# Designing a minibinder for a START-like domain protein

The surface this binder covers, on a START-like domain-containing protein from Leyella lascolaii, combines a helical face, neighboring strands and adjoining loops. It is rich in acidic side chains, with hydrophobic ones among them.

Target sequence: MKKEKIVIEQRLNSKSPNIIWNLIGTPEGMGKWLADEIEQENDRLTFTWGKVWSNHEIRHARVIECEKFCNIRFVWEDEKEENTYVDLRMERNTLTGDFTLHITDFAEEEDVDALQSIWAENMKRLHHTSGL

Starting binder, 78 residues: GEEEIEKFFKNFKFDPGKRRYYRAKINKILEKFVELGISLEEVLEMVEKQAKKYGVDPDDLKVLKEMFKEVYEEVKNR

Co-folded model of the target and the binder:
Amino acid sequence: MKKEKIVIEQRLNSKSPNIIWNLIGTPEGMGKWLADEIEQENDRLTFTWGKVWSNHEIRHARVIECEKFCNIRFVWEDEKEENTYVDLRMERNTLTGDFTLHITDFAEEEDVDALQSIWAENMKRLHHTSGL
Amino acid sequence: GEEEIEKFFKNFKFDPGKRRYYRAKINKILEKFVELGISLEEVLEMVEKQAKKYGVDPDDLKVLKEMFKEVYEEVKNR
């Protein structure tokens, strides 16, 4: 496999599985931090970054796992590498009772630092928009 | 300096699936340039120079210049 696995953990300031699932498992919630807009039709997600009148990106993904209060996993439709995915997984922290978000993603070695920066910005948006 | 923009364009081949990666790399470059007081005009001159040096497709260059502009304004207003 040419791509490397990246795992990111982020403690969330919430003990409510409903609040967390609404943020990671619904298009409305994901659109608050992962992209500028997210639409879902059945198992297909459409991500939009940027403004329509300038540089913008539209990318499509297929949901391959979705278990409420556990995880959502999707694969980019334009991805050529097999066995890569994005996984957003919530787990209760046994010490605090707060939930932790576990993110799995993949990137070529040359892009790992950039992908980590992308997720750091996503997490800043999550904190900003949701208080978590 | 200009060597950071050169590194960006070396062996560059535009991949639409990597737009967010380009923005992340451009952000790191421009944080330094804005801190040093380098203007958007100067940045765009460097971008054009390096893109032409490495034979970047004009349509791709147009998209990249817009990314540099957008990120520059974001960093400056930070």

The target's helical face includes E110, D111, D113, A114, L115, S117 and I118, and its strands supply W49, E57 and R59. All structures and outcomes here are computed, so experiments might tell a different story. Each candidate carries edits to the binder and is compared with the reference, the best design up to that point.

## G17→H

Q: The binder's loop residue G17 only grazes target E57 and R59. What is the expected binding outcome of G17→H?

A: Probably much improved binding. Histidine rests against target R59 and D78, although binder E70 loses its hydrogen bond to target S54. The ring likely fills space that glycine leaves empty. This candidate becomes the reference.

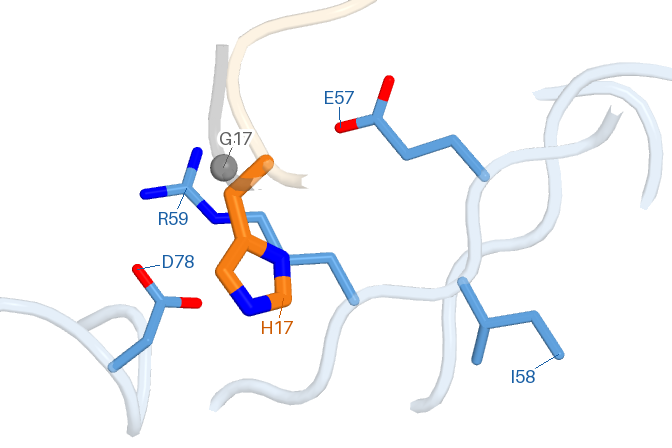
G17→H near target E57, R59 and D78, with the old side chain in gray, the new one in orange and target residues in blue. These views use one predicted model apiece and draw its polar contacts as dashes; the discussion ignores those that don't recur across predictions.

## Y21→N

Q: Y21, in the binder's second helix, lies against target D111, A114, L115 and I118. If we make Y21→N, do we lose affinity?

A: Yes, predicted affinity falls sharply. Asparagine merely brushes D111, A114 and I118, and binder R20 loses its bonds to target E57. A short polar side chain seems a poor cover for this largely hydrophobic patch.

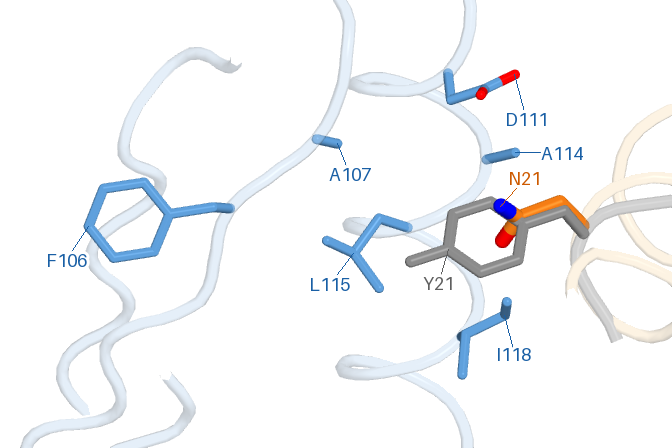
Y21→N near target D111, A114, L115 and I118.

## R19→H, Y21→W, A24→E and K28→Q

Q: In the binder's second helix, R19 contacts target E57, Y21 covers the hydrophobic patch, A24 meets target A114, and K28 grazes target D113. Does a candidate with R19→H, Y21→W, A24→E and K28→Q hold on more tightly?

A: Seemingly not; its predicted grip loosens greatly. No reliable bound arrangement emerges, so there are no new contacts to read, and the loss cannot be assigned to one edit.

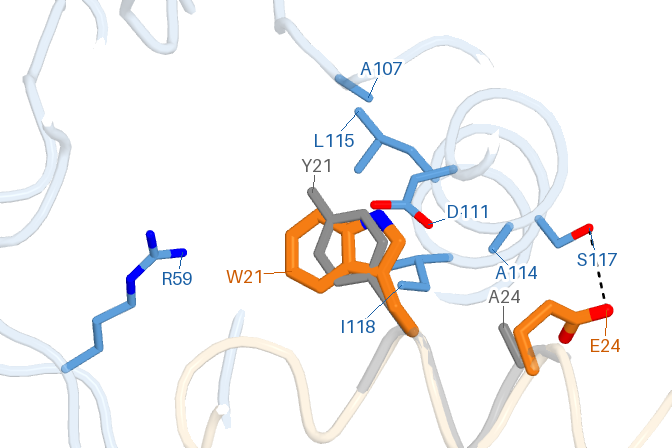
Y21→W and A24→E near target A114, L115, S117 and I118.

## Y21→N and K25→R

Q: Next to Y21, binder K25 forms a salt bridge with target D111, hydrogen-bonds to the E110 backbone and touches A114. Following Y21→N and K25→R, how does the binder compare with the reference?

A: It is predicted to bind far worse, and its placement is uncertain. Y21→N is already very costly alone, so this says little about arginine at 25, except that it offers no rescue.

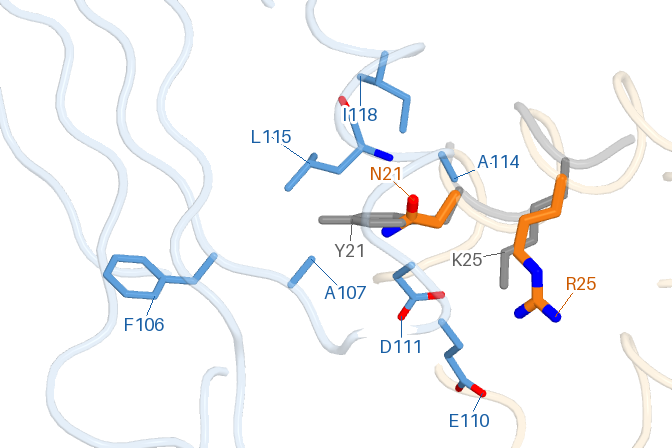
Y21→N and K25→R near target E110, D111, A114 and L115.

## A24→E

Q: Binder A24 sits against A114 on the target helix. What is the expected binding outcome of A24→E alone?

A: Probably diminished binding. Glutamate keeps the A114 contact and also reaches target S117, but it brings negative charge toward an already acidic helix. Repulsion or crowding may outweigh the added contact.

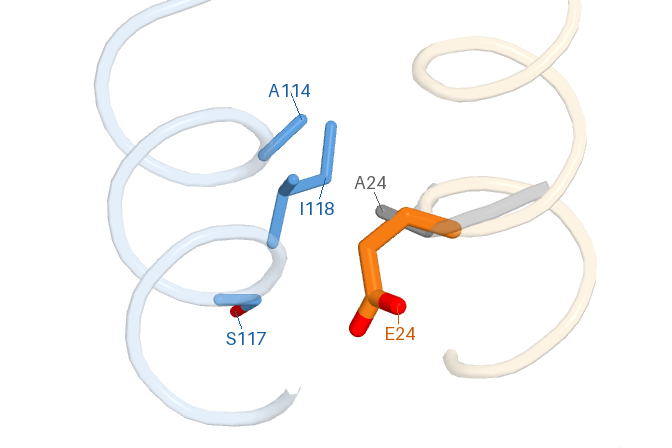
A24→E near target A114, S117 and I118.

## R20→N

Q: R20, in the binder's second helix, lies against target W49 and I118. It makes a salt bridge and a backbone hydrogen bond with target E57, though the like-charged R59 is close. If we make R20→N, do we lose affinity?

A: Yes, computed affinity drops steeply. Asparagine keeps only I118. Binder H17 gains a hydrogen bond to target D78 but leaves R59, and binder K25 loses its bond to target E110. Arginine's reach and charge appear to be worth the nearby repulsion.

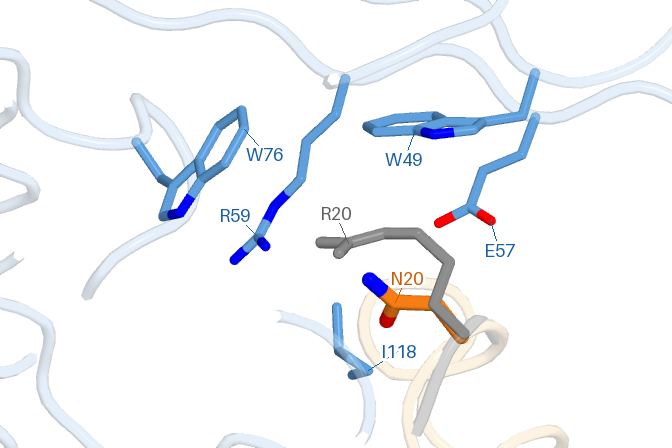
R20→N near target W49, E57, R59 and I118.

## H17→K and E66→L

Q: Binder H17 touches target R59 and D78, while E66, in the binder's fourth helix, skims target N55. Does the candidate with H17→K and E66→L hold on more tightly?

A: Seemingly not; its modelled grip loosens. Lysine keeps D78 but loses R59, and leucine finds no lasting partner. Binder K18 gains a salt bridge to target E110 as K25 loses its bond there. Lysine may be unwelcome beside the positive R59, though neither edit is isolated.

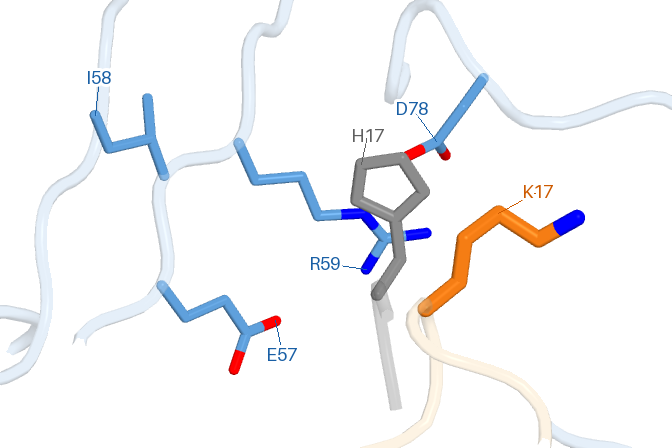
H17→K near target E57, R59 and D78.

## Y21→F

Q: Binder Y21 spans target D111, A114, L115 and I118. Following Y21→F, which removes its hydroxyl, how does the binder compare with the reference?

A: It is expected to bind worse. Phenylalanine retains D111, L115 and I118 but loses A114. Hydrophobicity alone is apparently insufficient; how the side chain fits the patch may matter too.

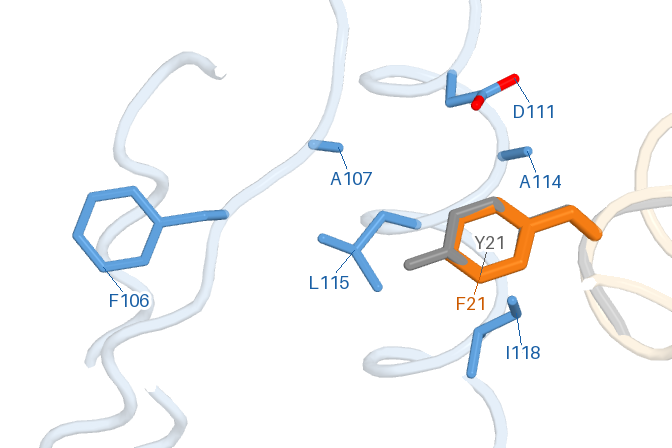
Y21→F near target D111, A114, L115 and I118.

## H17→L, K18→R, R19→Q and R20→V

Q: Binder H17 meets target R59 and D78, K18 forms salt bridges with target E108 and D111, and R19 and R20 both engage target E57. What is the expected binding outcome of H17→L, K18→R, R19→Q and R20→V?

A: Probably greatly diminished binding, with no dependable bound structure. Losing arginine at 20 is a plausible cause, but the other edits could contribute.

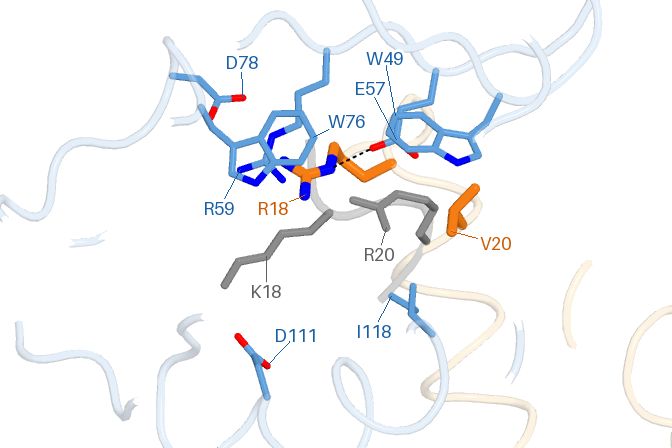
R20→V and K18→R near target W49, E57, R59 and D111.

## R20→I

Q: Binder R20 combines nonpolar contact at target W49 and I118 with bonds to target E57. If we make R20→I, do we lose affinity?

A: Yes, predicted affinity falls a long way. Isoleucine preserves W49, I118 and the backbone hydrogen bond, but cannot form the salt bridge. Binder H17 also loses target R59, while A24 gains target I118. Together with R20→N, this suggests that the charge pairing with E57 matters.

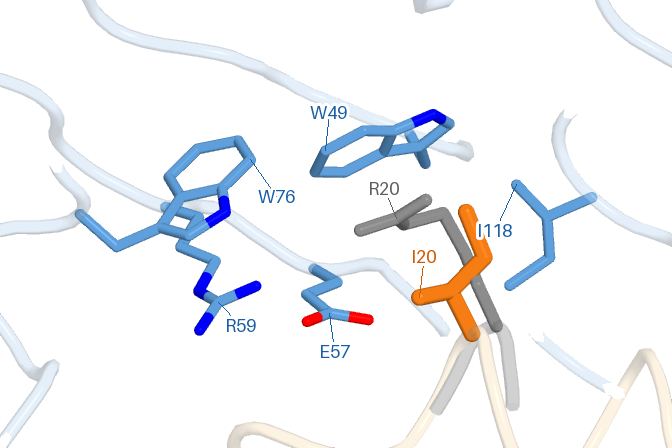
R20→I near target W49, E57, R59 and I118.

## Y21→I and K28→F

Q: Binder Y21 covers the patch around target L115, and K28, two helical turns along, hardly reaches target D113. Does the candidate with Y21→I and K28→F hold on more tightly?

A: Seemingly yes; predicted binding improves. Isoleucine keeps target D111, A114, L115 and I118, while phenylalanine settles against D113 and S117. A branched side chain may fit the patch well, and the ring may extend the covered surface, but their contributions cannot be separated. Both edits enter the reference.

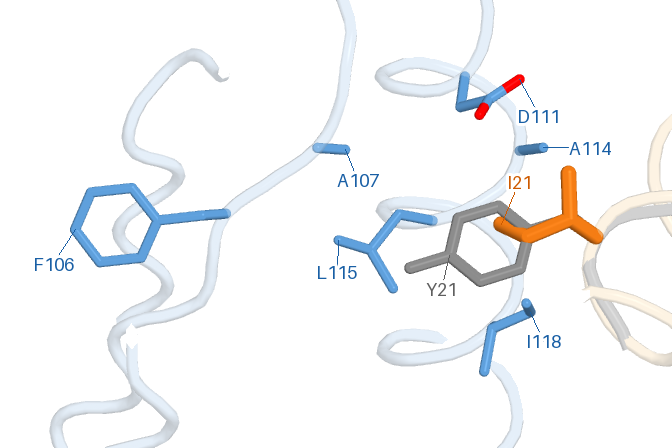
Y21→I near target D111, A114, L115 and I118.

## R19→H and R20→W

Q: Binder R19 leans on target E57, while R20 bonds to E57 and touches target W49. Following R19→H and R20→W, how does the binder compare with the reference?

A: It is predicted to bind far worse, with no trustworthy placement on the target. Tryptophan is bulky and cannot supply the salt bridge, which fits the earlier losses at 20, though histidine may share responsibility.

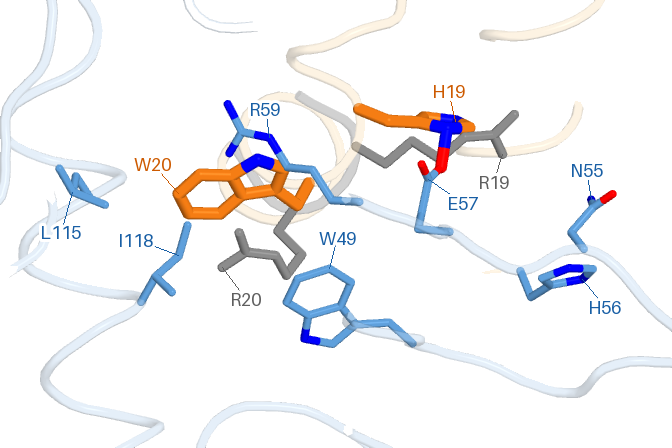
R20→W and R19→H near target W49, E57 and R59.

## H17→K and R19→N

Q: Binder H17 rests on target R59 and D78, and R19 on target E57. What is the expected binding outcome of H17→K with R19→N?

A: Probably diminished binding. Lysine again keeps only D78, asparagine scarcely reaches E57, and binder R20 loses its salt bridge there. Binder A24 gains target I118. Weaker engagement of the strand is a likely reason, and either edit could cause it.

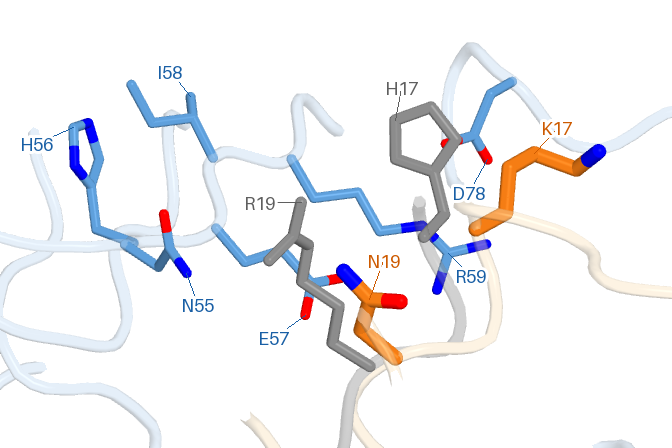
H17→K and R19→N near target E57, R59 and D78.

## E66→Q

Q: Binder E66 makes only glancing contact with N55 in a target loop. If we make E66→Q, do we lose affinity?

A: No, predicted affinity is about the same. Glutamine also just skims N55, and binder R19 loses contact with target E57 at no evident cost. The charge at 66 seems to matter little. The reference keeps glutamate.

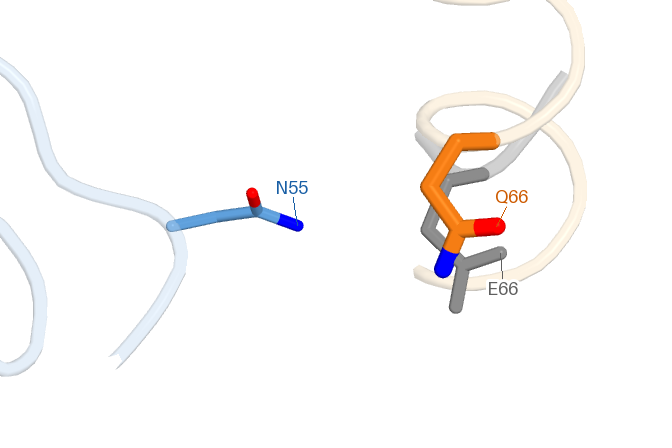
E66→Q near target N55.

## R19→I, F33→L, I38→V and E73→R

Q: Binder R19 touches target E57. F33 in the binder's second helix, I38 in a loop and E73 in the fourth helix have no lasting target contacts. Does the candidate with R19→I, F33→L, I38→V and E73→R hold on more tightly?

A: Seemingly yes; its modelled grip tightens. Isoleucine lies against E57, and its backbone forms a hydrogen bond to that residue. The other edited positions stay off the interface. Binder R20, F28 and M67 gain contact with target I118, A114 and N55, respectively. The binder may seat more closely, but no single edit can take the credit. All four are carried forward.

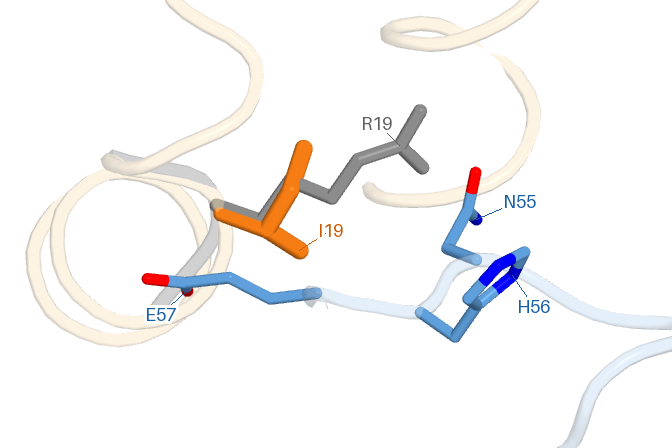
R19→I near target N55, H56 and E57.

## V63→N

Q: V63, in the binder's fourth helix, lightly brushes target N55. Following V63→N, how does the binder compare with the reference?

A: It is expected to bind comparably. Asparagine touches N55 just as lightly, suggesting that this position contributes little. The reference keeps valine.

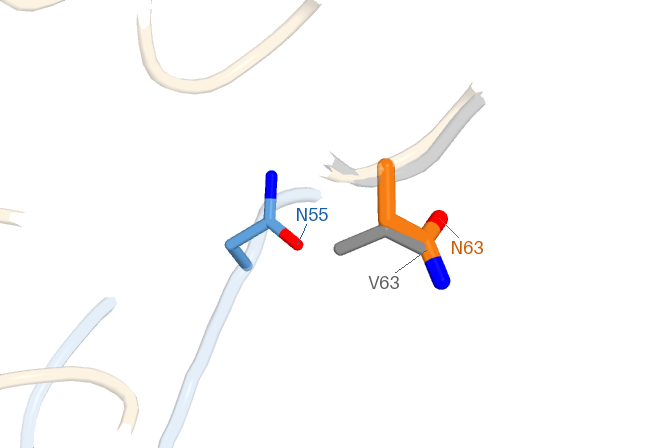
V63→N near target N55.

## What this target wants from a binder

The best design carries G17→H, R19→I, Y21→I, K28→F, F33→L, I38→V and E73→R. It is predicted to bind far better than the start, with a confidently modelled interface.

Final sequence: GEEEIEKFFKNFKFDPHKIRIYRAKINFILEKLVELGVSLEEVLEMVEKQAKKYGVDPDDLKVLKEMFKEVYREVKNR

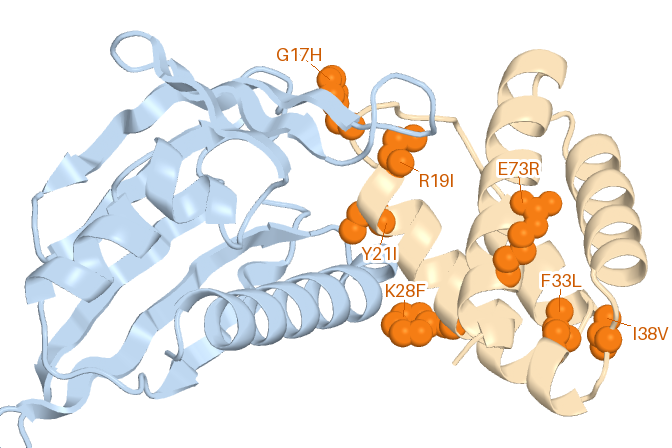
The final complex, with the target in pale blue, the binder in pale orange and side chains that differ from the start as orange spheres.

Binder positions 17 to 28 carry most of the interface. On the strand side, the predictions favor histidine at 17, against target R59 and D78, and arginine at 20, pairing with target E57 while lying against W49 and I118. Along the target helix, they favor a well-fitting hydrophobic residue at 21 and a small one at 24. I21 with F28 does well, as does I19, though each is tested only alongside other edits. Binder K18 and K25 form salt bridges with the target's acidic residues, but neither is edited alone.

The predictions argue against replacing R20, against asparagine or phenylalanine at 21, against glutamate at 24 and, less certainly, against lysine at 17. Positions 63 and 66, at the rim, appear tolerant of the polar edits tried.